# Redesigning an Antibody Fv Against Nicotinic Acid Mononucleotide Adenyltransferase, Edit by Edit

The target was nicotinic acid mononucleotide adenyltransferase from Flavobacteriaceae, in a sequence that may cover only one domain of the protein. The binder was an antibody Fv, a heavy and a light variable domain whose CDR loops can contact the target. Residues are numbered sequentially along each chain, not by an antibody scheme.

Target sequence: MKNLILIFAMLFTATLMAQNDKPLLEKEGDMVKATYYHDNGEIAQIGFYKDGKVHGKWKAYNLSGKKIAMGQYENGKKIGKWFFWTEDGTLNEVDYNDSRIVNVTKWKNSNPVVINK

Starting design: VH: EVQLQESGPSLVKPSQTLSLTCSVTGDSIISNGWSWIRKFPGNKLEYMGYIFIFGRIYYHPSLKSRISITRDTSKNQYYLQLNSVTTEDTATYYCARIRMDYWGQGTSVTVSS VL: DIVLTQSPATLSVTPGDSVSLSCRASQSISNILHWYQQKSHESPRLLIKYATTSMSGIPSRFSGSGSGTDFTLSINSVETEDFGMYFCQQVNSKPFTFGGGTKLEIK

Modelled complex:
Amino acid sequence: MKNLILIFAMLFTATLMAQNDKPLLEKEGDMVKATYYHDNGEIAQIGFYKDGKVHGKWKAYNLSGKKIAMGQYENGKKIGKWFFWTEDGTLNEVDYNDSRIVNVTKWKNSNPVVINK
Amino acid sequence: EVQLQESGPSLVKPSQTLSLTCSVTGDSIISNGWSWIRKFPGNKLEYMGYIFIFGRIYYHPSLKSRISITRDTSKNQYYLQLNSVTTEDTATYYCARIRMDYWGQGTSVTVSS
Amino acid sequence: DIVLTQSPATLSVTPGDSVSLSCRASQSISNILHWYQQKSHESPRLLIKYATTSMSGIPSRFSGSGSGTDFTLSINSVETEDFGMYFCQQVNSKPFTFGGGTKLEIK
């Protein structure tokens, strides 16, 4: 039965490969640092959990390792300034309060563009 | 400096299992992803698969029934097993870090009677 | 599977010439393409990652360009040490695939 258990574990591995978003978790004080990876080995997201909720600084990256999002959470909710980069080089600076959008500033090719929220 | 080195037999008979070892220095095997690549006669390269952190595995679909990639964290090594080889498996085999920035020197394997 | 077609298959040049090597993908792979050099009896060496980013220690005469389906590796003023095989690789989609290679050889 050990060979059958190994075969079943290999089938679970194929099923677990469908759960490819399992992060590396590392304790840092009262928080847990989480690192998520793309299939090509680049970091996809990195951030922290506190008391089981997203907390502190979080960053996201595309398949080539370029940053596409950055900001902060507090108790599972977006707070403060968030930065979102689009593929055309546009940077969206978004101010949050308790996950609600308060303000948006768009920067195109390093030049700010005021956007009505 | 990260270094990888392949070792194993240079000659394997058809229907046998090819077993290769990659020894890694300058990096911890458990904190990264590790690949096997082979180069056929005629300069054709094939990405065979990887083992990643927590032991997550990827195999090329054409090899999925015959390939096994494993590791031994105490030796800082990872391994390739390829079952039921044929002459079509004759190639130079490389180990490489998953981001492809560090490669081993390669080991030539001939499958012949 | 994504097919990468490299052209030309062989490029015969004199040191000092400037050359361009082509890699064409069968479907868009964004910028998720790597370039490798492999000299005789050596392992592949990653030159350019993600179409345009030179690896540390790579001579400035090497540069990459392109996005989507068309990619180019340029070598300005080829040196005698540059002769060998050049491969492109996509890591956008599994299975990850390589091009057939371009051999850069002395005329």
């Amino acid at each position: 039965m050990k060979n059958l258990i190994l075969i079943f574990a290999m089938l679970f591995t194929a099923t677990l490969m469908a759960q490819n978003d399992k992060p590396l978790l590392e304790k840092e004080g009262d928080m847990v640092k989480a690192t998520y990876y793309h299939d090509n080995g680049e970091i996809a997201q990195i951030g922290f959990y506190k008391d089981g909720k997203v907390h502190g600084k979080w960053k996201a990256y595309n398949l080539s390792g370029k940053k596409i999002a950055m900001g902060q959470y507090e108790n599972g909710k977006k707070i403060g300034k968030w930065f979102f980069w689009t593929e055309d080089g546009t940077l969206n600076e978004v101010d949050y309060n308790d996950s609600r959008i308060v303000n948006v500033t768009k920067w195109k090719n390093s030049n700010p563009v005021v956007i009505n929220k | 400096e990260v270094q990888l080195q392949e070792s194993g037999p240079s000659l394997v008979k058809p229907s046998q299992t090819l077993s290769l070892t990659c020894s890694v220095t300058g990096d911890s095997i458990i904190s990264n992803g590790w690949s096997w690549i082979r180069k056929f006669p005629g300069n054709k390269l094939e990405y065979m698969g990887y083992i990643f952190i927590f032991g997550r595995i990827y195999y090329h679909p054409s090899l999925k029934s015959r390939i096994s990639i494993t590791r031994d964290t105490s030796k800082n090594q990872y391994y390739l097993q390829l079952n039921s080889v044929t002459t079509e498996d004759t190639a130079t085999y490389y180990c490489a870090r998953i981001r492809m920035d560090y490669w081993g020197q390669g080991t030539s394997v001939t499958v012949s009677s | 599977d994504i097919v990468l077609t490299q052209s030309p298959a062989t490029l015969s040049v004199t040191p000092g010439d400037s050359v361009s090597l082509s890699c064409r993908a069968s479907q868009s792979i964004s910028n998720i393409l790597h370039w490798y050099q492999q000299k005789s009896h050596e392992s592949p060496r990653l030159l350019i990652k993600y179409a345009t980013t030179s690896m540390s220690g790579i001579p400035s005469r090497f540069s990459g360009s392109g996005s989507g389906t068309d990619f180019t590796l340029s070598i300005n003023s080829v040196e005698t040490e540059d002769f060998g095989m050049y491969f492109c690789q996509q890591v956008n989609s599994k299975p990850f695939t390589f091009g057939g290679g371009t051999k850069l050889e002395i005329k």

Every structure and every outcome here was computed by a structure prediction model; nothing was measured in an assay.

The starting design was the first reference. The model could not settle on how it sat against the target, so no contact could be assigned to any of its residues. Each round made one or two edits to the reference, and an edited design replaced it only if it was predicted to be better.

## 1. Heavy R56G with light I32F

This round paired two edits: heavy R56G, in CDR-H2, removed a long, positively charged side chain, and light I32F, in CDR-L1, exchanged a branched aliphatic side chain for an aromatic ring. Looking at R56G with I32F, the predicted binding verdict was unfavorable, and the reference stayed as it was. Neither design had a reliable placement on the target, so contacts could not explain the loss. Nor could it be assigned to one edit, since the two were made together.

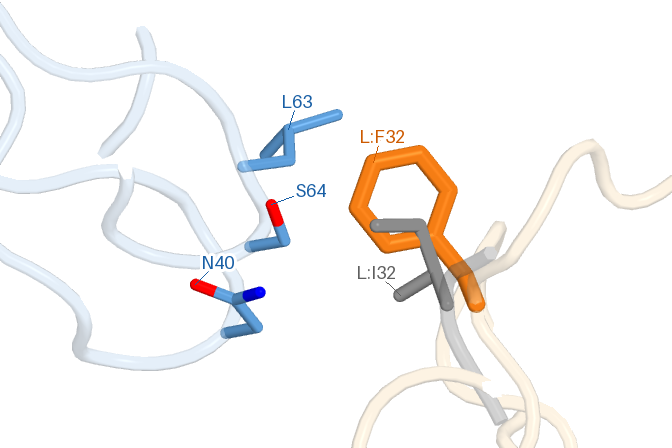
Close-up of light I32F, with the old side chain in gray, the new one in orange, and target residues N40, L63 and S64 in blue. Each close-up shows one of several predicted models, with close polar atoms joined by dashes; some don't hold up in repeat predictions, and the text doesn't count them.

## 2. Heavy R56K

Heavy R56K returned to the same CDR-H2 position but kept the positive charge, exchanging arginine for lysine. Effect on affinity, R56K: none expected, so the reference was unchanged. The placement was still uncertain and showed no contacts to compare. Conserving the charge may be why this edit was tolerated, though the model offered no direct evidence.

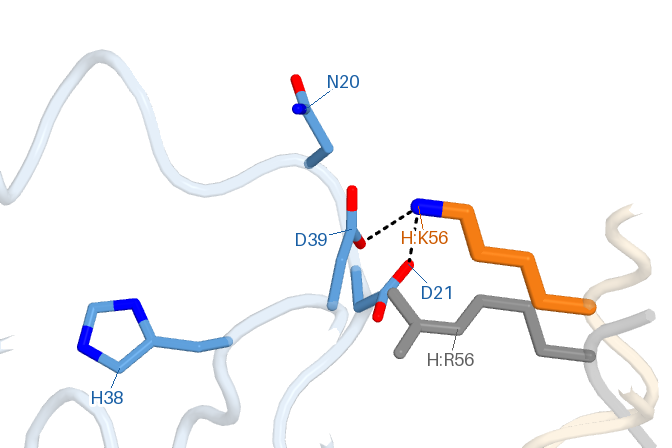
Close-up of heavy R56K, with target residues N20, D21, H38 and D39.

## 3. Light N92P with light F96P

Both edits fell in CDR-L3, where light N92P and light F96P each introduced a proline, the second at the cost of an aromatic ring. The predicted binding call for the pair against the target was a loss, and the reference was kept. Again there was no dependable pose to consult. Proline restricts a loop's backbone, so two of them may have disfavored a useful loop shape, but the round could not separate their effects.

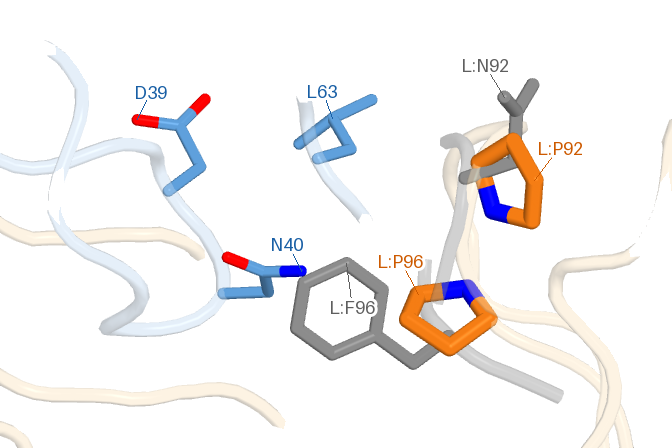
Close-up of light N92P and light F96P, with target residues D39, N40 and L63.

## 4. Heavy F54Q

Heavy F54Q, in CDR-H2, replaced a large hydrophobic ring with a polar, uncharged side chain. The F54Q variant was predicted to bind the target more tightly than the reference, and it became the new reference. The model now placed this residue with confidence: the Q54 side chain hydrogen-bonded to the backbone of target P23 and lay against target L24. Glutamine can combine polar and nonpolar contact, which probably suited this spot, although the phenylalanine's own contacts were never resolved for comparison.

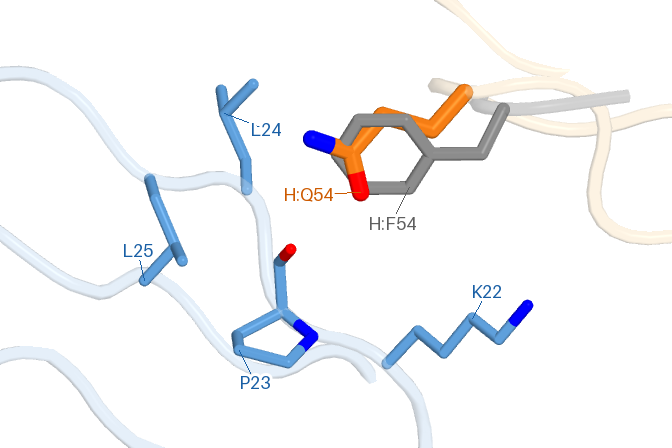
Close-up of heavy F54Q, with target residues K22, P23, L24 and L25.

## 5. Heavy I53N

Next door in CDR-H2, heavy I53N exchanged an aliphatic side chain for a smaller polar one. The predicted interface with the target after I53N was plausibly more stable, and the edit was carried forward. This came despite a local cost: I53 had packed against target L24 and Y37, whereas N53 made only slight contact with them. Elsewhere, heavy R56 gained a side-chain hydrogen bond to the backbone of target Y37, heavy R99 packed on target G41, and heavy Y50 now hydrogen-bonded to the side chain of target D39 instead of its backbone. These gains may have outweighed the lost hydrophobic contact.

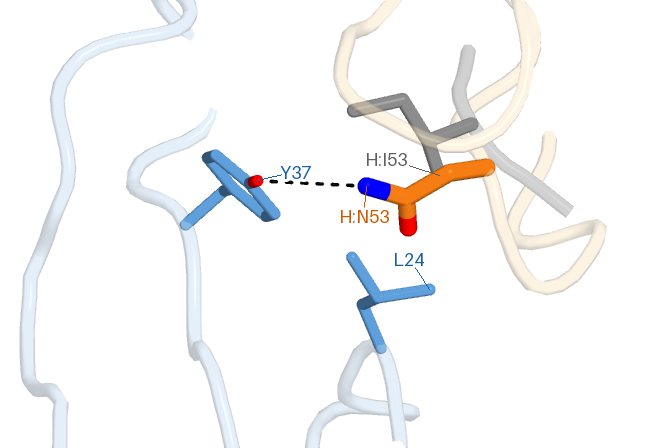
Close-up of heavy I53N, with target residues L24 and Y37.

## 6. Heavy I98T

Heavy I98T, in CDR-H3, put a smaller side chain with a hydroxyl group in place of isoleucine. Looking at I98T, the predicted binding verdict was favorable, and the variant became the reference. I98 had packed on target G41; T98 packed on both N40 and G41. Threonine's partly polar character may fit better beside asparagine. There were changes in CDR-H1 too, where heavy I30 now packed on target L24 and the backbone of heavy N32 hydrogen-bonded to target Y37, while heavy R99 reached target E42.

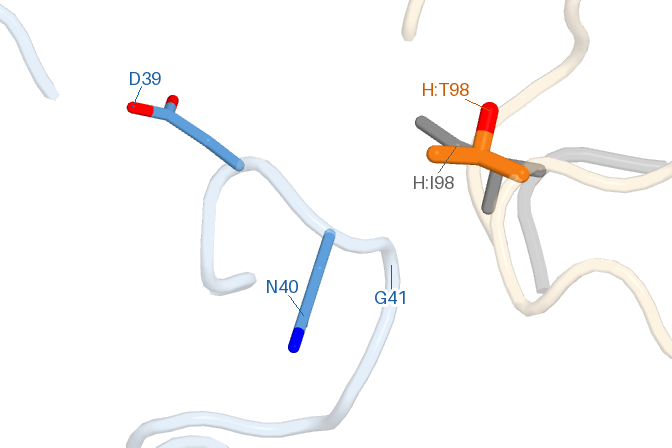
Close-up of heavy I98T, with target residues D39, N40 and G41.

## 7. Light N92W

Light N92W, in CDR-L3, placed a large aromatic side chain where a small polar one had been. Effect on affinity, N92W: none expected, and the reference stood. N92 had made only marginal contact with target L63, while W92 packed firmly against it, and heavy R56 also came to rest on target N20. The added contact did not register as a predicted improvement, and the contacts do not say why.

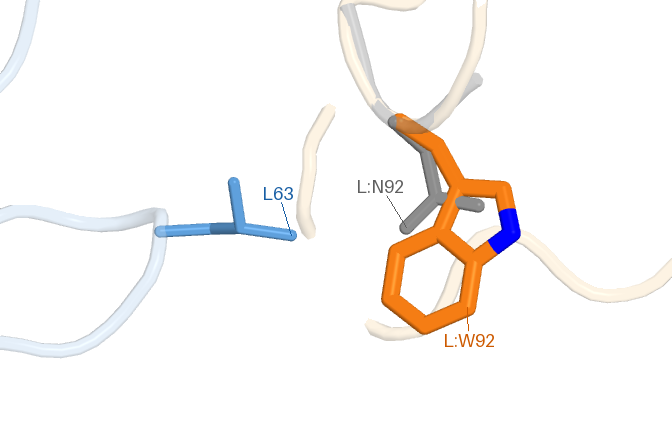
Close-up of light N92W, with target residue L63.

## 8. Heavy F52P

Heavy F52P, in CDR-H2, removed an aromatic ring and introduced a rigid proline. The predicted binding call for F52P against the target was a large loss, so the edit was dropped. In the reference, F52 had packed on target Y37 and G41; with P52 the model no longer found a trustworthy placement at all. Losing the broad hydrophobic ring is a likely cause, though proline's effect on the loop could also have contributed.

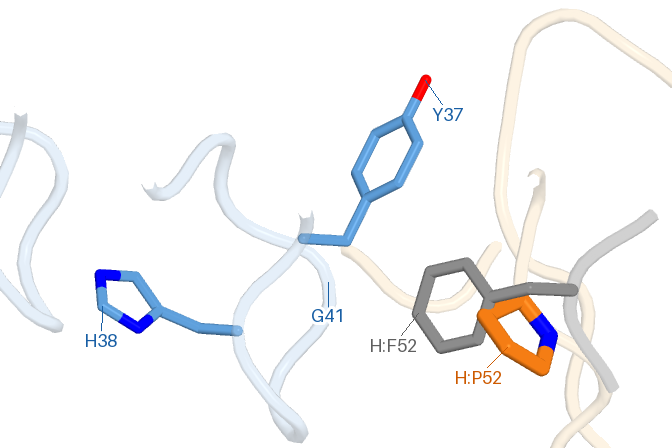
Close-up of heavy F52P, the variant laid onto the earlier design's pose, with target residues Y37, H38 and G41.

## 9. Light Y50L

Light Y50L, in CDR-L2, replaced tyrosine with a purely aliphatic side chain. The Y50L variant was predicted to bind the target far less tightly than the reference, which was retained. Y50 had hydrogen-bonded to target E42 and to the backbone of target L63, while packing on E42, L63 and S64. L50 kept only the packing on S64. Light N31 picked up contacts with S64, but several heavy-chain contacts disappeared, including those of I30 with L24 and of R56 and N32 with Y37. Leucine cannot hydrogen-bond through its side chain, which probably left E42 poorly satisfied.

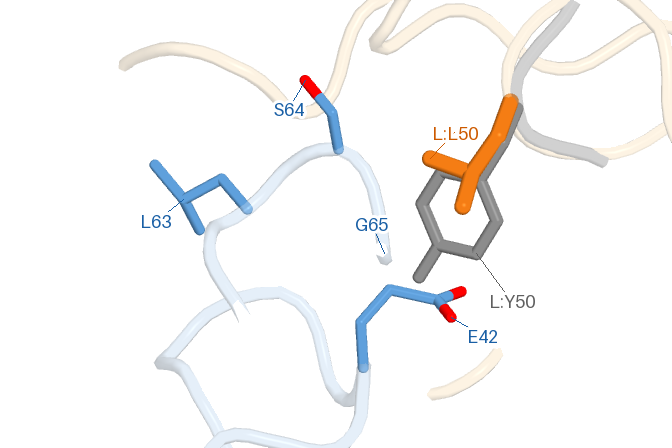
Close-up of light Y50L, the old binder laid onto the new pose, with target residues E42, L63, S64 and G65.

## 10. Light Y50T

Light Y50T tested the same CDR-L2 position with a small side chain that keeps a hydroxyl group. The predicted interface with the target after Y50T was plausibly as stable as before, and the reference did not change. Like leucine, T50 retained only the packing on target S64. The difference lay next door, where light K49 formed a salt bridge with target E42. That replacement partner for the acid may explain why threonine was tolerated and leucine was not.

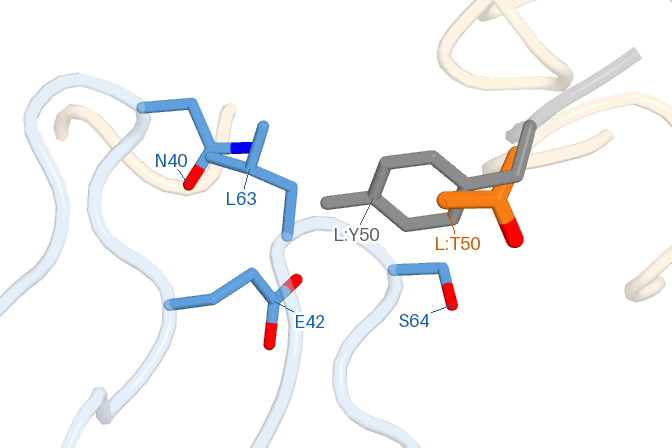
Close-up of light Y50T, with target residues N40, E42, L63 and S64.

## 11. Heavy G55Q

Heavy G55Q, in CDR-H2, gave a residue with no side chain a long polar one. Looking at G55Q, the predicted binding verdict was unfavorable, and the reference was kept. Both G55 and Q55 made only fleeting contact with target K22, so the contacts do not account for the loss.

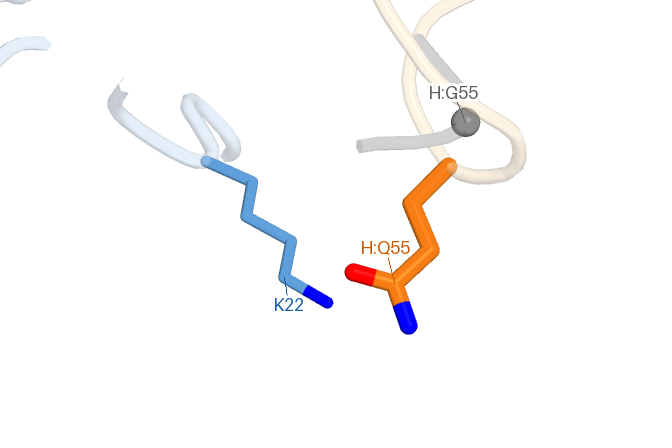
Close-up of heavy G55Q, the old binder laid onto the new pose, with target residue K22.

## 12. Heavy N32G with heavy Y50L

Two heavy-chain edits came together: N32G in CDR-H1 removed a polar side chain, and Y50L in CDR-H2 replaced a tyrosine with leucine. Effect on affinity, N32G with Y50L: predicted detrimental, leaving the reference in place. The backbone hydrogen bond from position 32 to target Y37 survived in G32. Heavy Y50, however, had hydrogen-bonded to and packed on target D39, and L50 scarcely met it. Losing a polar partner for D39 may have hurt, but the pairing prevents a firm assignment.

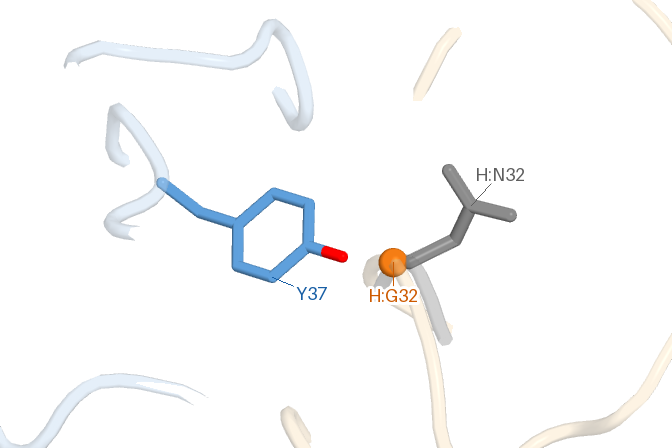
Close-up of heavy N32G, with target residue Y37.

## 13. Light N31H

Light N31H, in CDR-L1, exchanged asparagine for the larger, ring-bearing histidine. The predicted binding call for N31H against the target was no change, and the reference remained. N31 had only brushed target S64, while H31 both hydrogen-bonded to it and packed on it. Why this closer contact brought no predicted benefit is not evident from the model.

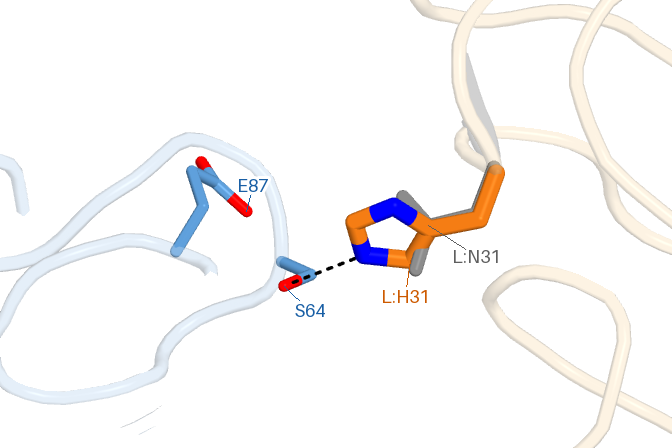
Close-up of light N31H, with target residues S64 and E87.

## 14. Heavy S31R with light K94R

This round joined heavy S31R, which put a long, positively charged side chain in CDR-H1, to light K94R, which kept the charge in CDR-L3. The double variant was predicted to bind the target more tightly than the reference, and both edits were carried forward. S31 had made faint contact with target L24 and Y37; R31 packed on L24 and formed a salt bridge with target E26. Light R94 kept lysine's packing and salt bridge with target D39, while heavy I30 lost its contact with L24. The new pairing of opposite charges at E26 is a plausible source of the gain, but neither edit was tested alone.

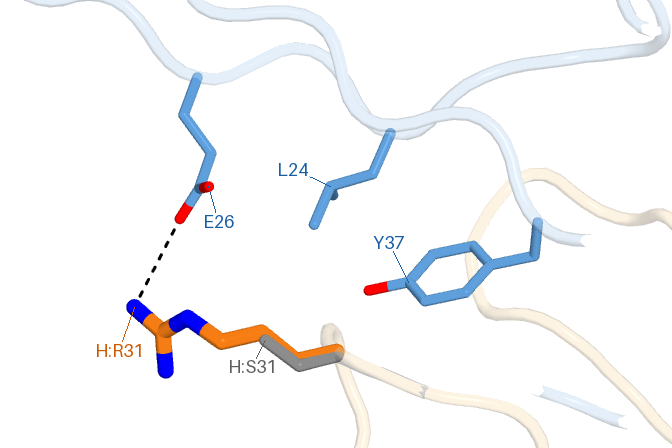
Close-up of heavy S31R, with target residues L24, E26 and Y37.

## 15. Heavy I57T

Heavy I57T, near the end of CDR-H2, replaced an aliphatic side chain with a smaller, more polar one. The predicted interface with the target after I57T was plausibly as stable as before, and the reference held. Neither I57 nor T57 made lasting contact with the target, which fits the absence of an effect.

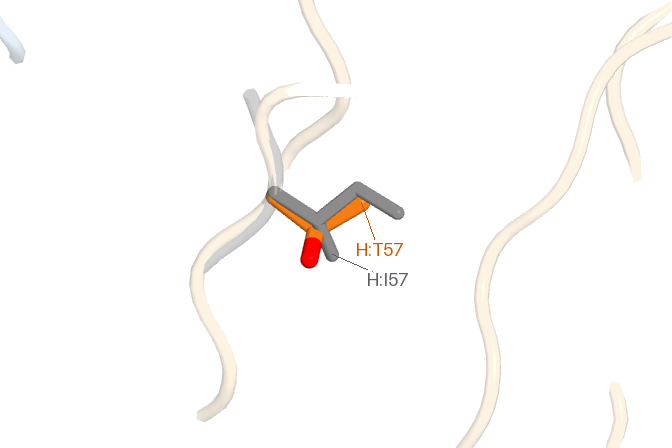
Close-up of heavy I57T, with no target residue close enough to be drawn.

## 16. Heavy N32D

Heavy N32D, in CDR-H1, gave a neutral side chain a negative charge with little change in size. Looking at N32D, the predicted binding verdict was neutral, so the reference was unchanged. The residue's hydrogen bond to target Y37 came from its backbone, and D32 preserved it. That probably explains why the side chain could change at little cost.

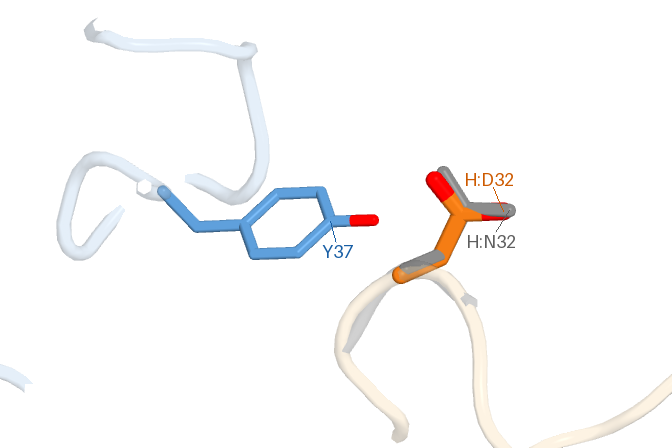
Close-up of heavy N32D, with target residue Y37.

## 17. Heavy G55S

Heavy G55S revisited the CDR-H2 glycine with a much smaller addition than glutamine. Effect on affinity, G55S: none expected, and the reference was retained. G55 had no lasting target contact in this reference, and S55 made only a glancing one with target K22. Serine's small size may be why it was tolerated where glutamine was not.

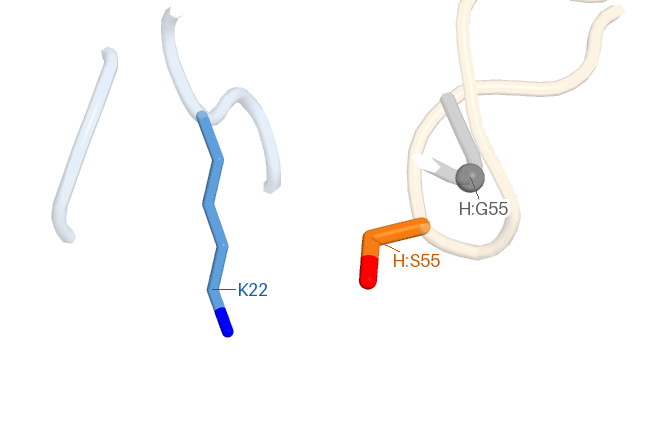
Close-up of heavy G55S, with target residue K22.

## The final design

The best design overall was the one from round 14, carrying heavy F54Q, I53N, I98T and S31R together with light K94R. It was predicted to be far better than the starting design, and the model now placed it with confidence.

Final design: VH: EVQLQESGPSLVKPSQTLSLTCSVTGDSIIRNGWSWIRKFPGNKLEYMGYIFNQGRIYYHPSLKSRISITRDTSKNQYYLQLNSVTTEDTATYYCARTRMDYWGQGTSVTVSS VL: DIVLTQSPATLSVTPGDSVSLSCRASQSISNILHWYQQKSHESPRLLIKYATTSMSGIPSRFSGSGSGTDFTLSINSVETEDFGMYFCQQVNSRPFTFGGGTKLEIK

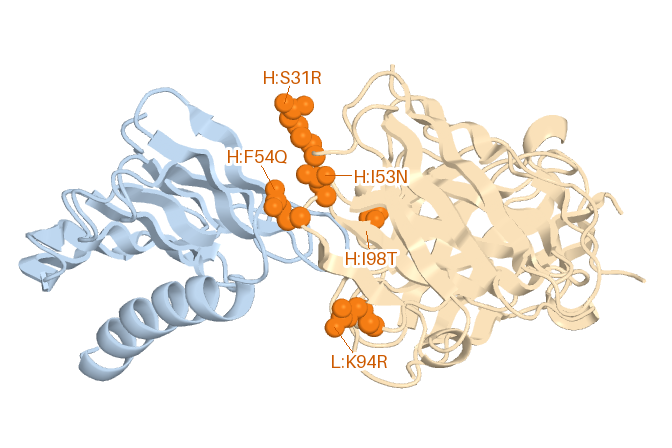
The whole final complex, with the target in pale blue, the binder in pale orange, and the side chains that differ from the start shown as orange spheres.

## What this target wants from a binder

The predictions favor a binder that meets the target's acidic residues with positive or hydrogen-bonding side chains and its few hydrophobic patches with well-placed rings. Target D39 is the center of the modelled site: heavy Y50, heavy R56 and light R94 all engage it. Heavy R56 also forms a salt bridge with target D21. Lysine was tolerated at that position, whereas glycine appeared only in a losing pair, so keeping a positive charge there is sensible but unproven. At heavy 31, arginine reaches target E26, with the caution that it arrived alongside light K94R.

Heavy 52 calls for an aromatic ring against target Y37, and proline there was predicted to be very costly. Heavy 54 favors glutamine, which lies along target K22, P23 and L24. Its neighbor at 53 did better as asparagine than as isoleucine, and heavy 98 did better as threonine than as isoleucine, so more hydrophobic bulk is not automatically better here.

Light 50 should be tyrosine, or threonine if light K49 can take over target E42; leucine is best avoided. Heavy 55 should stay small. Heavy 32 contributes through its backbone, so its side chain has some freedom, and heavy 57 has little influence. Larger side chains at light 31 and 92 gained contacts without any predicted benefit, a reminder that more contact need not mean tighter binding. Prolines in CDR-L3 are also a poor bet, though they were tried only as a pair.